Client: The target is a secretion system C-terminal sorting domain-containing protein from unclassified Bacteroidota.

Target sequence: MALSPNPALNVVKVLNAQEVERVVFYDTLGRKLASFTQDFETLEISNLPKGILLVEIGTLQGQTEIFKLLKI

Starting nanobody, numbered sequentially: QVQLVESGGGLVQPGGSLRLSCAASGSISSFFLRGWYRQAPGEQRESVASMLSDGSAYYADSVKGRFTISRDNAKNTVALQMNSLKPEDTAVYYCHALLLVRGRYEEYWGQGTQVTVSS

Predicted structure:
């Protein structure tokens, strides 16, 4: 699984992810900023703070990963 | 069931130092992030410092250069060294973790330890 684009301005999508059930955004201090349960090809993030974001991606099959994303 | 327990709080004079420690217990698969928040009376809880599983550390602007977060993976602890303490650092300090439990990252909080900076 991957995120594109990185860096991201307003929109990001999940690549190579089948059966994604959730995407959760945190700041580097661990504060939850947003969560998404649908529309994983067009995650709207324009209202999230600039800087490094931590992005949790979970699948229906129980796979979970966290990625760093640079929001500009 | 995961428990986070803070220690090391107390009363200190301005300019002094304290070291907070946070121990984690329970069935833990992995920490992604551990850190510290604080809350002064009548204020909202604010972030102070964090350390990711890769060792990267992040700090609120108000504590940069004075506070240092560190970890001891063998004891499953995270610590906050607080130097050059000021009265405005007076708060309850909470251990915080982002921890993988049953395939989901969840936030965990300790009960807090009081830090008072006063002459």
């Amino acid at each position: 699984m991957a995120l594109s684009p990185n860096p991201a301005l307003n929109v990001v999508k999940v690549l190579n992810a089948q059966e994604v059930e959730r995407v959760v955004f945190y700041d580097t201090l661990g504060r939850k900023l947003a969560s998404f349960t649908q529309d994983f090809e067009t995650l709207e993030i324009s209202n999230l703070p600039k800087g490094i974001l931590l992005v949790e991606i979970g699948t229906l099959q129980g796979q979970t990963e966290i990625f760093k994303l640079l929001k500009i | 069931q995961v428990q986070l327990v803070e220690s090391g709080g107390g009363l200190v004079q301005p300019g002094g130092s304290l070291r907070l420690s946070c121990a984690a217990s329970g069935s833990i698969s992995s920490f992604f992030l551990r850190g510290w928040y604080r809350q002064a009376p009548g204020e909202q809880r604010e972030s102070v410092a964090s350390m990711l599983s890769d060792g990267s550390a992040y700090y609120a602007d108000s504590v940069k250069g004075r506070f240092t977060i560190s970890r001891d993976n063998a004891k499953n602890t995270v610590a906050l060294q607080m130097n050059s303490l000021k009265p405005e650092d007076t708060a309850v300090y909470y251990c915080h973790a982002l921890l993988l439990v049953r395939g989901r990252y969840e936030e965990y909080w300790g009960q807090g330890t009081q830090v008072t900076v006063s002459s």

Consultant: All structures and binding effects here are computational predictions, with no experimental measurements behind them.

Client: What happens with Leu33 to Met in the binder's CDR1 and Arg104 to Ser in CDR3?

Consultant: The mutant ranks far worse. Leu33 rests against the target's Leu29 and Gly30, while Arg104 forms a salt bridge with target Glu21 but also lies against the like-charged Arg22. Serine cannot keep that bridge, though without a reliable pose for the mutant, neither substitution can be singled out.

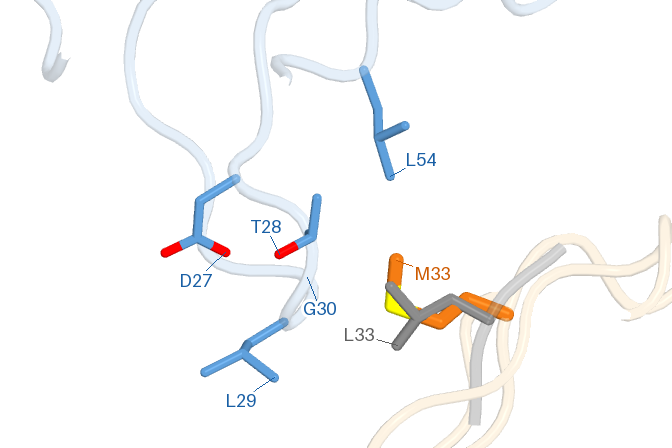
Leu33 to Met near target Leu29 and Gly30, with the old side chain gray, the new one orange and target residues blue. These views use one predicted model apiece and draw its polar contacts as dashes; a bond that most other predictions lack is treated as absent in the text.

Client: What about Phe32 to Leu, His96 to Pro and Leu98 to Ile?

Consultant: The modelled interaction gets much weaker, and the placement becomes uncertain. Phe32 in CDR1 covers the target's hydrophobic Leu54 and Ile66; in CDR3, His96 touches target Gly30 and Leu98 meets target Tyr26. Leucine may cover less of the patch, and proline could distort the base of CDR3.

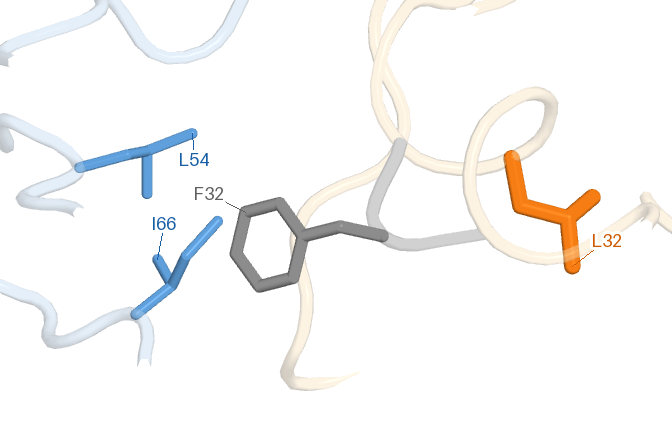
Phe32 to Leu, overlaid on the earlier pose, with target Leu54 and Ile66.

Client: And Ser30 to Gly, Val101 to Ile and Tyr105 to Arg?

Consultant: That ranks worse, with no dependable pose. Of the three, only Tyr105 in CDR3 has steady contacts: it lies against the target's Glu56, Thr64 and Ile66, and its backbone hydrogen-bonds to Glu56. Arginine might pair with that glutamate, but perhaps replaces the ring's packing poorly.

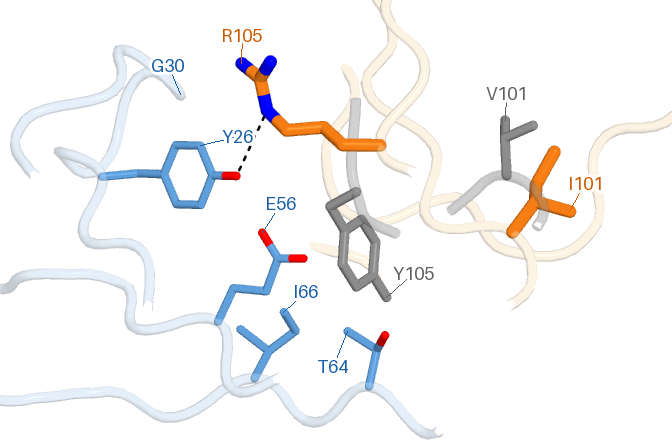
Tyr105 to Arg and Val101 to Ile near target Glu56, Thr64 and Ile66.

Client: How do Tyr58 to Phe and Leu98 to Ile fare?

Consultant: They are predicted to destabilize the complex greatly. Tyr58 in CDR2 leans on the target's loop residue Thr28, and Leu98 on its Tyr26. Losing a hydroxyl and moving a branch are small changes, so these sites may be sensitive to detail, but no clear pose emerges to explain it.

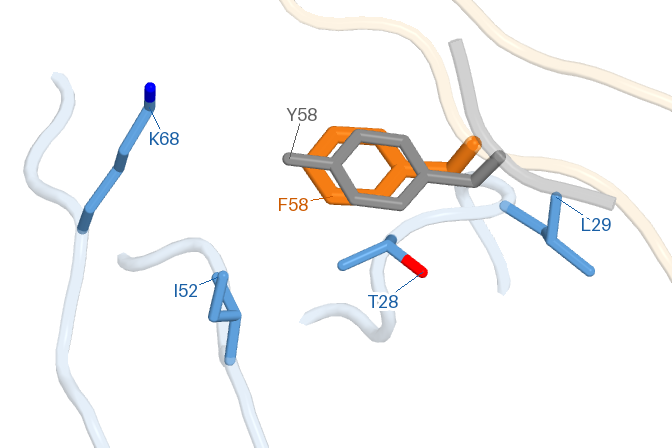
Tyr58 to Phe near target Thr28 and Leu29.

Client: Suppose Tyr58 goes to Trp, and Gly103 to Phe?

Consultant: The pair is computed to be highly unfavorable. The backbone of Gly103 in CDR3 hydrogen-bonds to the target's Arg22 and Thr64, a close approach that a large ring could obstruct. Tryptophan also adds bulk beside target Thr28. The mutant's own contacts are unresolved.

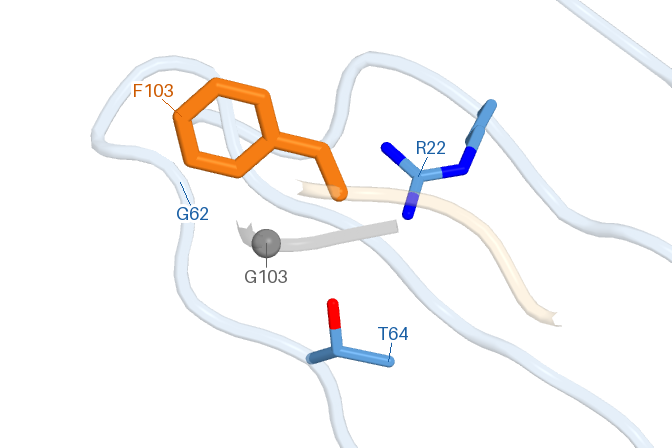
Gly103 to Phe with target Arg22, Gly62 and Thr64.

Client: What of Tyr58 to Asn with Tyr105 to Gln?

Consultant: These are expected to reduce affinity sharply. Amides replace two rings, one against target Thr28 and the other across target Glu56, Thr64 and Ile66. Lost packing is a plausible cause, although the mutant cannot be placed reliably.

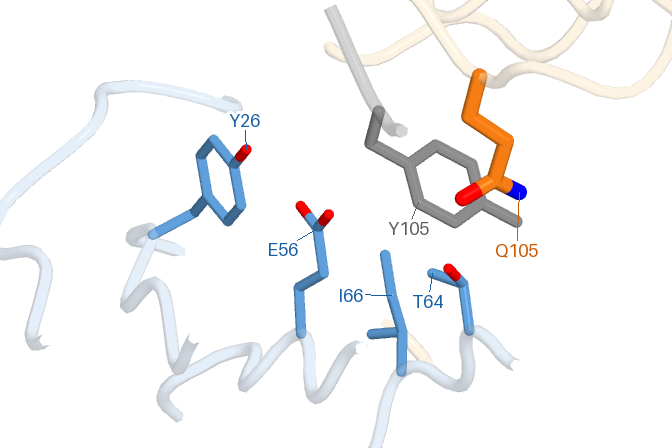
Tyr105 to Gln, overlaid on the earlier pose, near target Glu56, Thr64 and Ile66.

Client: And Tyr58 to Leu with Arg104 to Gln?

Consultant: This mutant also ranks far worse and lacks a settled pose. Leucine offers target Thr28 no flat ring, while glutamine removes both the attraction to target Glu21 and the repulsion from Arg22. Their separate effects are unknown.

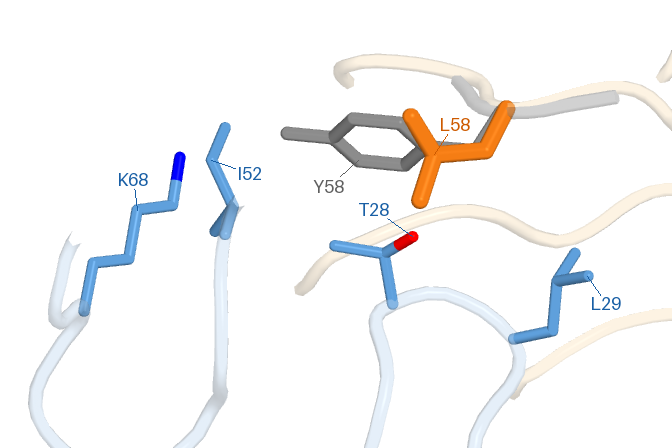
Tyr58 to Leu, overlaid on the earlier pose, near target Thr28 and Leu29.

Client: What do Leu100 to Ser and Tyr105 to Lys do?

Consultant: They make the modelled interaction much weaker. Both original CDR3 side chains lie against the target's Thr64. A small polar residue and a flexible charged one probably cover that strand less well, though no trustworthy pose confirms it.

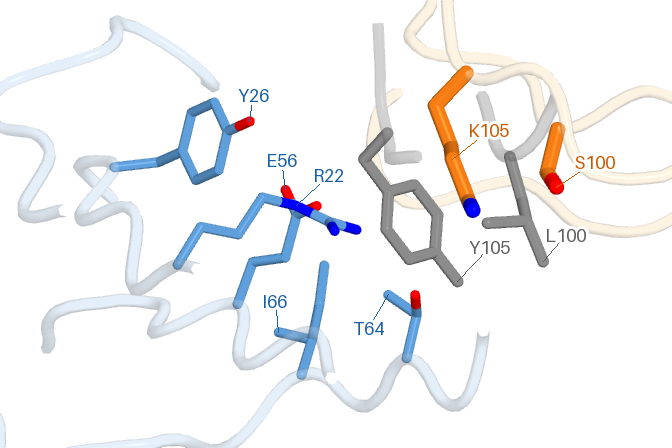
Tyr105 to Lys and Leu100 to Ser, overlaid on the earlier pose, near target Glu56 and Thr64.

Client: How about Leu33 to Gln, Ser50 to Ala and Gly103 to Thr?

Consultant: The combination is computed to be very unfavorable, leaving the binding position unclear. Ser50 in CDR2 hydrogen-bonds to the backbone of target Thr28, which alanine's side chain cannot do. Glutamine puts a polar group by target Leu29, and threonine may crowd Gly103's approach to target Arg22 and Thr64.

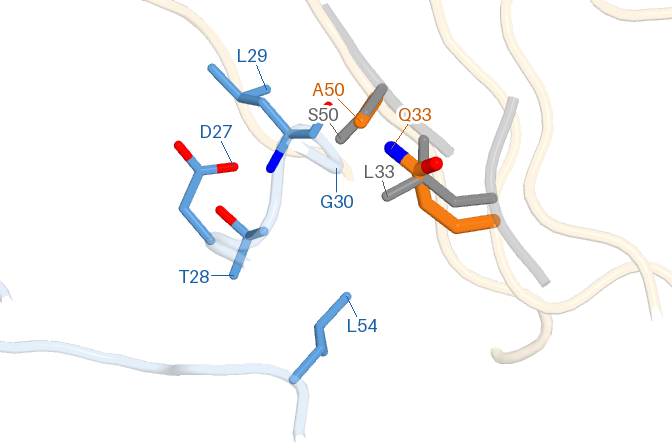
Leu33 to Gln and Ser50 to Ala by target Thr28, Leu29 and Gly30.

Client: And Tyr105 to Glu with Glu107 to Trp?

Consultant: Affinity is expected to fall steeply. Glutamate at 105 would face the target's Glu56, so repulsion is plausible. Glu107 in CDR3 only grazes target Gly30 and Lys32, and where tryptophan would sit is uncertain, as is the whole pose.

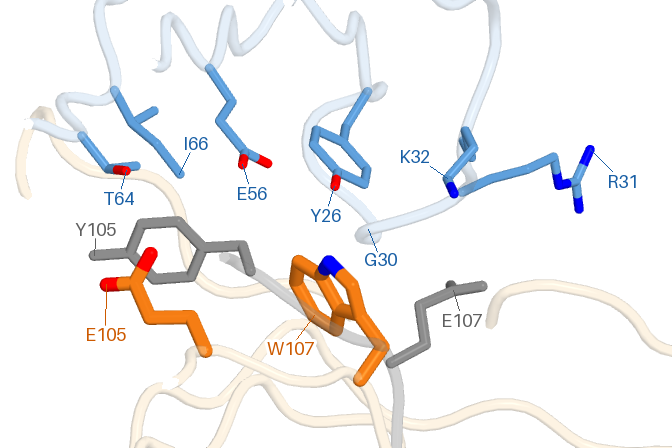
Tyr105 to Glu and Glu107 to Trp, overlaid on the earlier pose, near target Lys32 and Glu56.

Client: What comes of Phe32 to Ile, Tyr58 to Arg and Leu98 to Met?

Consultant: The mutant ranks far worse, with no convincing placement. The substitutions remove the ring over target Leu54 and Ile66, bring a charge beside Thr28 and reshape the contact with Tyr26. Any of these could be responsible.

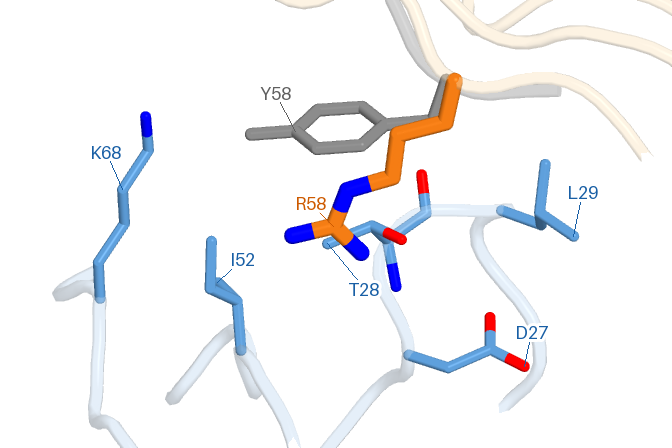
Tyr58 to Arg, overlaid on the earlier pose, near target Thr28 and Lys68.

Client: What about Leu98 to Arg, Arg104 to Ser and Tyr105 to Thr?

Consultant: This ranks better and becomes the best design so far. Arg98 keeps the packing on target Tyr26 and adds a hydrogen bond to the backbone of target Gly30. Thr105 covers less surface than tyrosine, but its hydroxyl bonds to the target's Tyr26 and Glu56. Ser104 gives up the salt bridge to target Glu21, yet takes a positive charge away from Arg22.

Elsewhere, Phe32 reaches target Tyr26, Leu100 reaches Ile66, and Gly103 trades its bond to Thr64 for one to Gly62, while His96 leaves Gly30. Arg104 to Ser also appeared in a poor mutant, so the credit belongs to the combination.

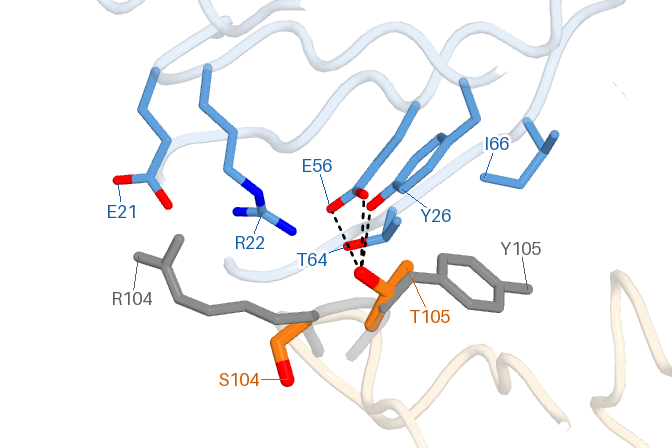
Tyr105 to Thr and Arg104 to Ser near target Arg22, Tyr26 and Glu56.

Client: From there, what do Phe31 to Tyr and Glu107 to Asp do?

Consultant: They are computed to be favorable, and both are kept. Neither position touches the target steadily before or after, so the contacts do not readily explain the gain. Framework Ser47 gains a hydrogen bond to the backbone of target Leu29, while Leu33 loses its packing on Gly30, and Arg98 and Thr105 lose their contacts with Tyr26.

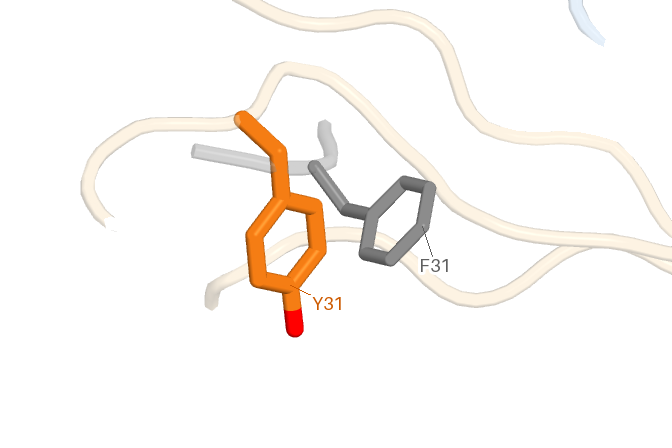
Phe31 to Tyr, with no target residue near enough to draw.

Client: And Tyr31 back to Phe, with Arg98 back to Leu?

Consultant: Those are predicted to destabilize the complex severely, and the pose becomes unreliable. Leucine cannot make arginine's hydrogen bond to the backbone of target Gly30. That is the likelier cause, since Tyr31 has no steady contact, but the two are not separated.

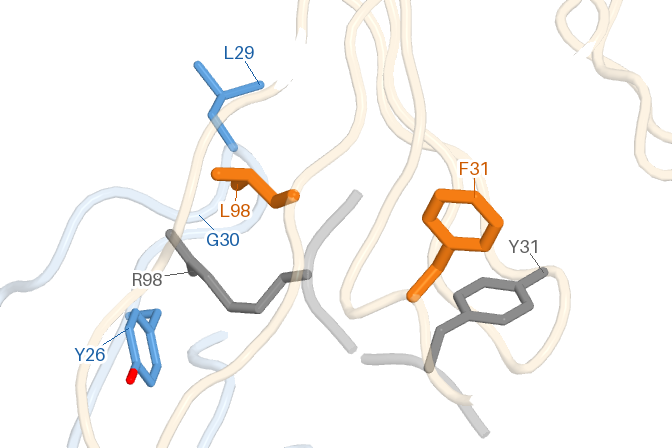
Arg98 to Leu and Tyr31 to Phe with target Tyr26, Leu29 and Gly30.

Client: How do Leu33 to Met, Ser56 to Asp and Leu99 to Ile fare?

Consultant: The modelled interaction gets much stronger, making this the best design so far. In CDR2, Asp56 turns serine's hydrogen bond with target Lys68 into a salt bridge, joining the binder's Asp54 at that lysine. Flexible Met33 settles against target Gly30, which leucine was only brushing. Ile99 makes no steady contact, like the leucine before it.

Arg98 also regains target Tyr26, and the backbones of Val101 and Gly103 bond to Thr64, though Gly103 lets go of Arg22. Charge pairing is an appealing explanation, but no mutant isolates it. Met33 was part of a poor mutant earlier, so context seems to matter.

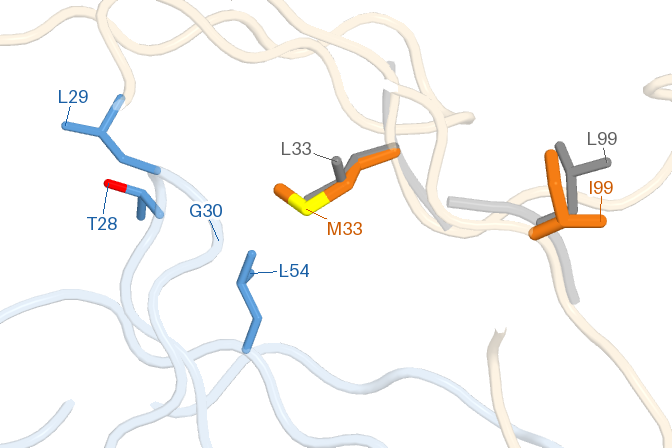
Leu33 to Met and Leu99 to Ile with target Leu29, Gly30 and Leu54.

Client: What about Tyr58 to Met with Val101 to Leu?

Consultant: That ranks far worse than the best design so far, without a firm pose. Methionine removes the ring against target Thr28. Val101 bonds to target Thr64 through its backbone, which leucine retains, so any harm there would presumably be indirect.

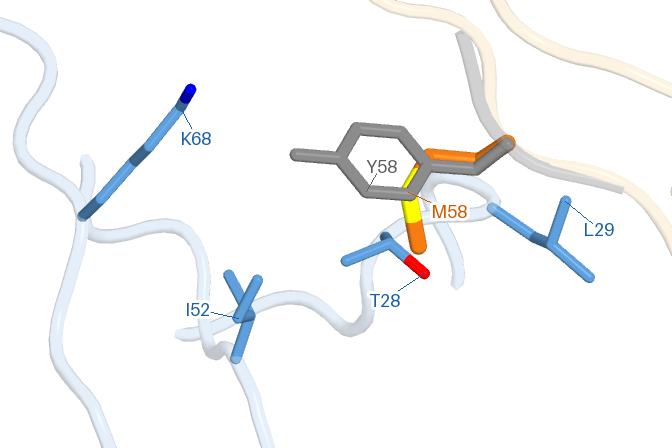
Tyr58 to Met, overlaid on the earlier pose, near target Thr28 and Leu29.

Client: And Leu52 to Phe, Tyr59 to Val and Thr105 to Ile?

Consultant: They are expected to reduce affinity greatly. Isoleucine lacks the hydroxyl that Thr105 offers target Glu56. In CDR2, phenylalanine may crowd Leu52's contact with target Leu54, while Tyr59 hardly reaches target Leu29. The mutant's contacts remain undetermined.

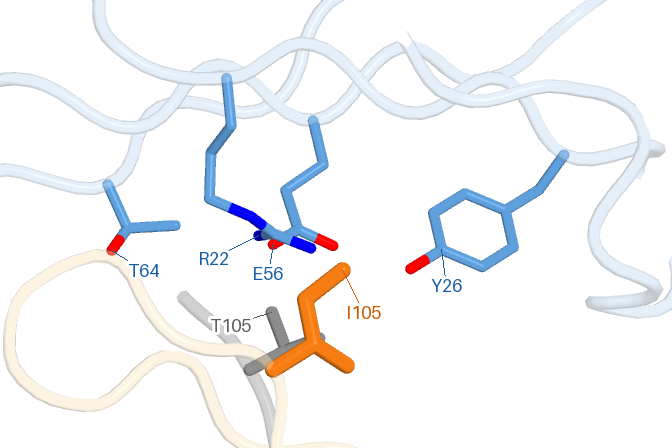
Thr105 to Ile, overlaid on the earlier pose, near target Tyr26 and Glu56.

Client: What happens with Leu52 to Trp, Arg102 to Tyr and Thr105 to Asn?

Consultant: These are computed to be strongly unfavorable, again with an uncertain pose. Tryptophan may be too large against target Leu54, and tyrosine alters the CDR3 contact with target Gly62. Asparagine can hydrogen-bond, but perhaps not with the geometry threonine presents to target Glu56.

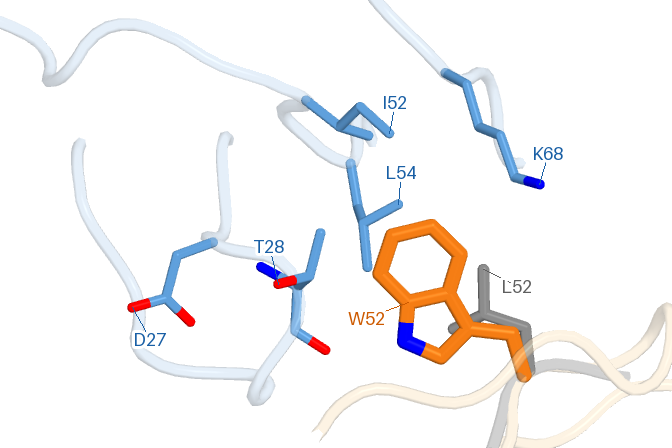
Leu52 to Trp, overlaid on the earlier pose, near target Ile52 and Leu54.

Client: Which design is best overall?

Consultant: The one carrying Tyr31, Met33, Asp56, Arg98, Ile99, Ser104, Thr105 and Asp107. It ranks far better than the start, and its interface is predicted with confidence.

Final sequence: QVQLVESGGGLVQPGGSLRLSCAASGSISSYFMRGWYRQAPGEQRESVASMLSDGDAYYADSVKGRFTISRDNAKNTVALQMNSLKPEDTAVYYCHARILVRGSTEDYWGQGTQVTVSS

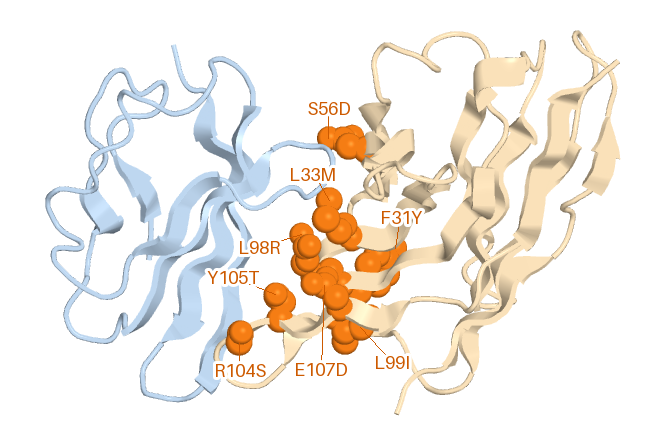
The final complex, with the target pale blue, the binder pale orange and the side chains that differ from the start as orange spheres.

Client: So what does this target want from a binder?

Consultant: The predictions favor hydrophobic cover with well-placed polar groups around it. The binder's Phe32, Leu52 and Leu100 together cover the target's Tyr26, Leu54, Thr64 and Ile66. The target's Thr28 to Gly30 loop takes packing from Met33 and Tyr58, and backbone hydrogen bonds from the small Ser47 and Ser50 and the long Arg98. Target Lys68 suits the acidic Asp54 and Asp56, Glu56 suits the hydroxyl of Thr105, and Arg22 accepts a bond from neutral Ser104. The backbone around Gly103 fastens CDR3 to target Gly62 and Thr64.

The predictions argue against replacing Phe32 or Tyr58, enlarging Leu52 or Gly103, returning Arg98 to leucine, or putting a charged, amide or isoleucine side chain at 105. Every mutant combines substitutions, so these preferences remain inferences.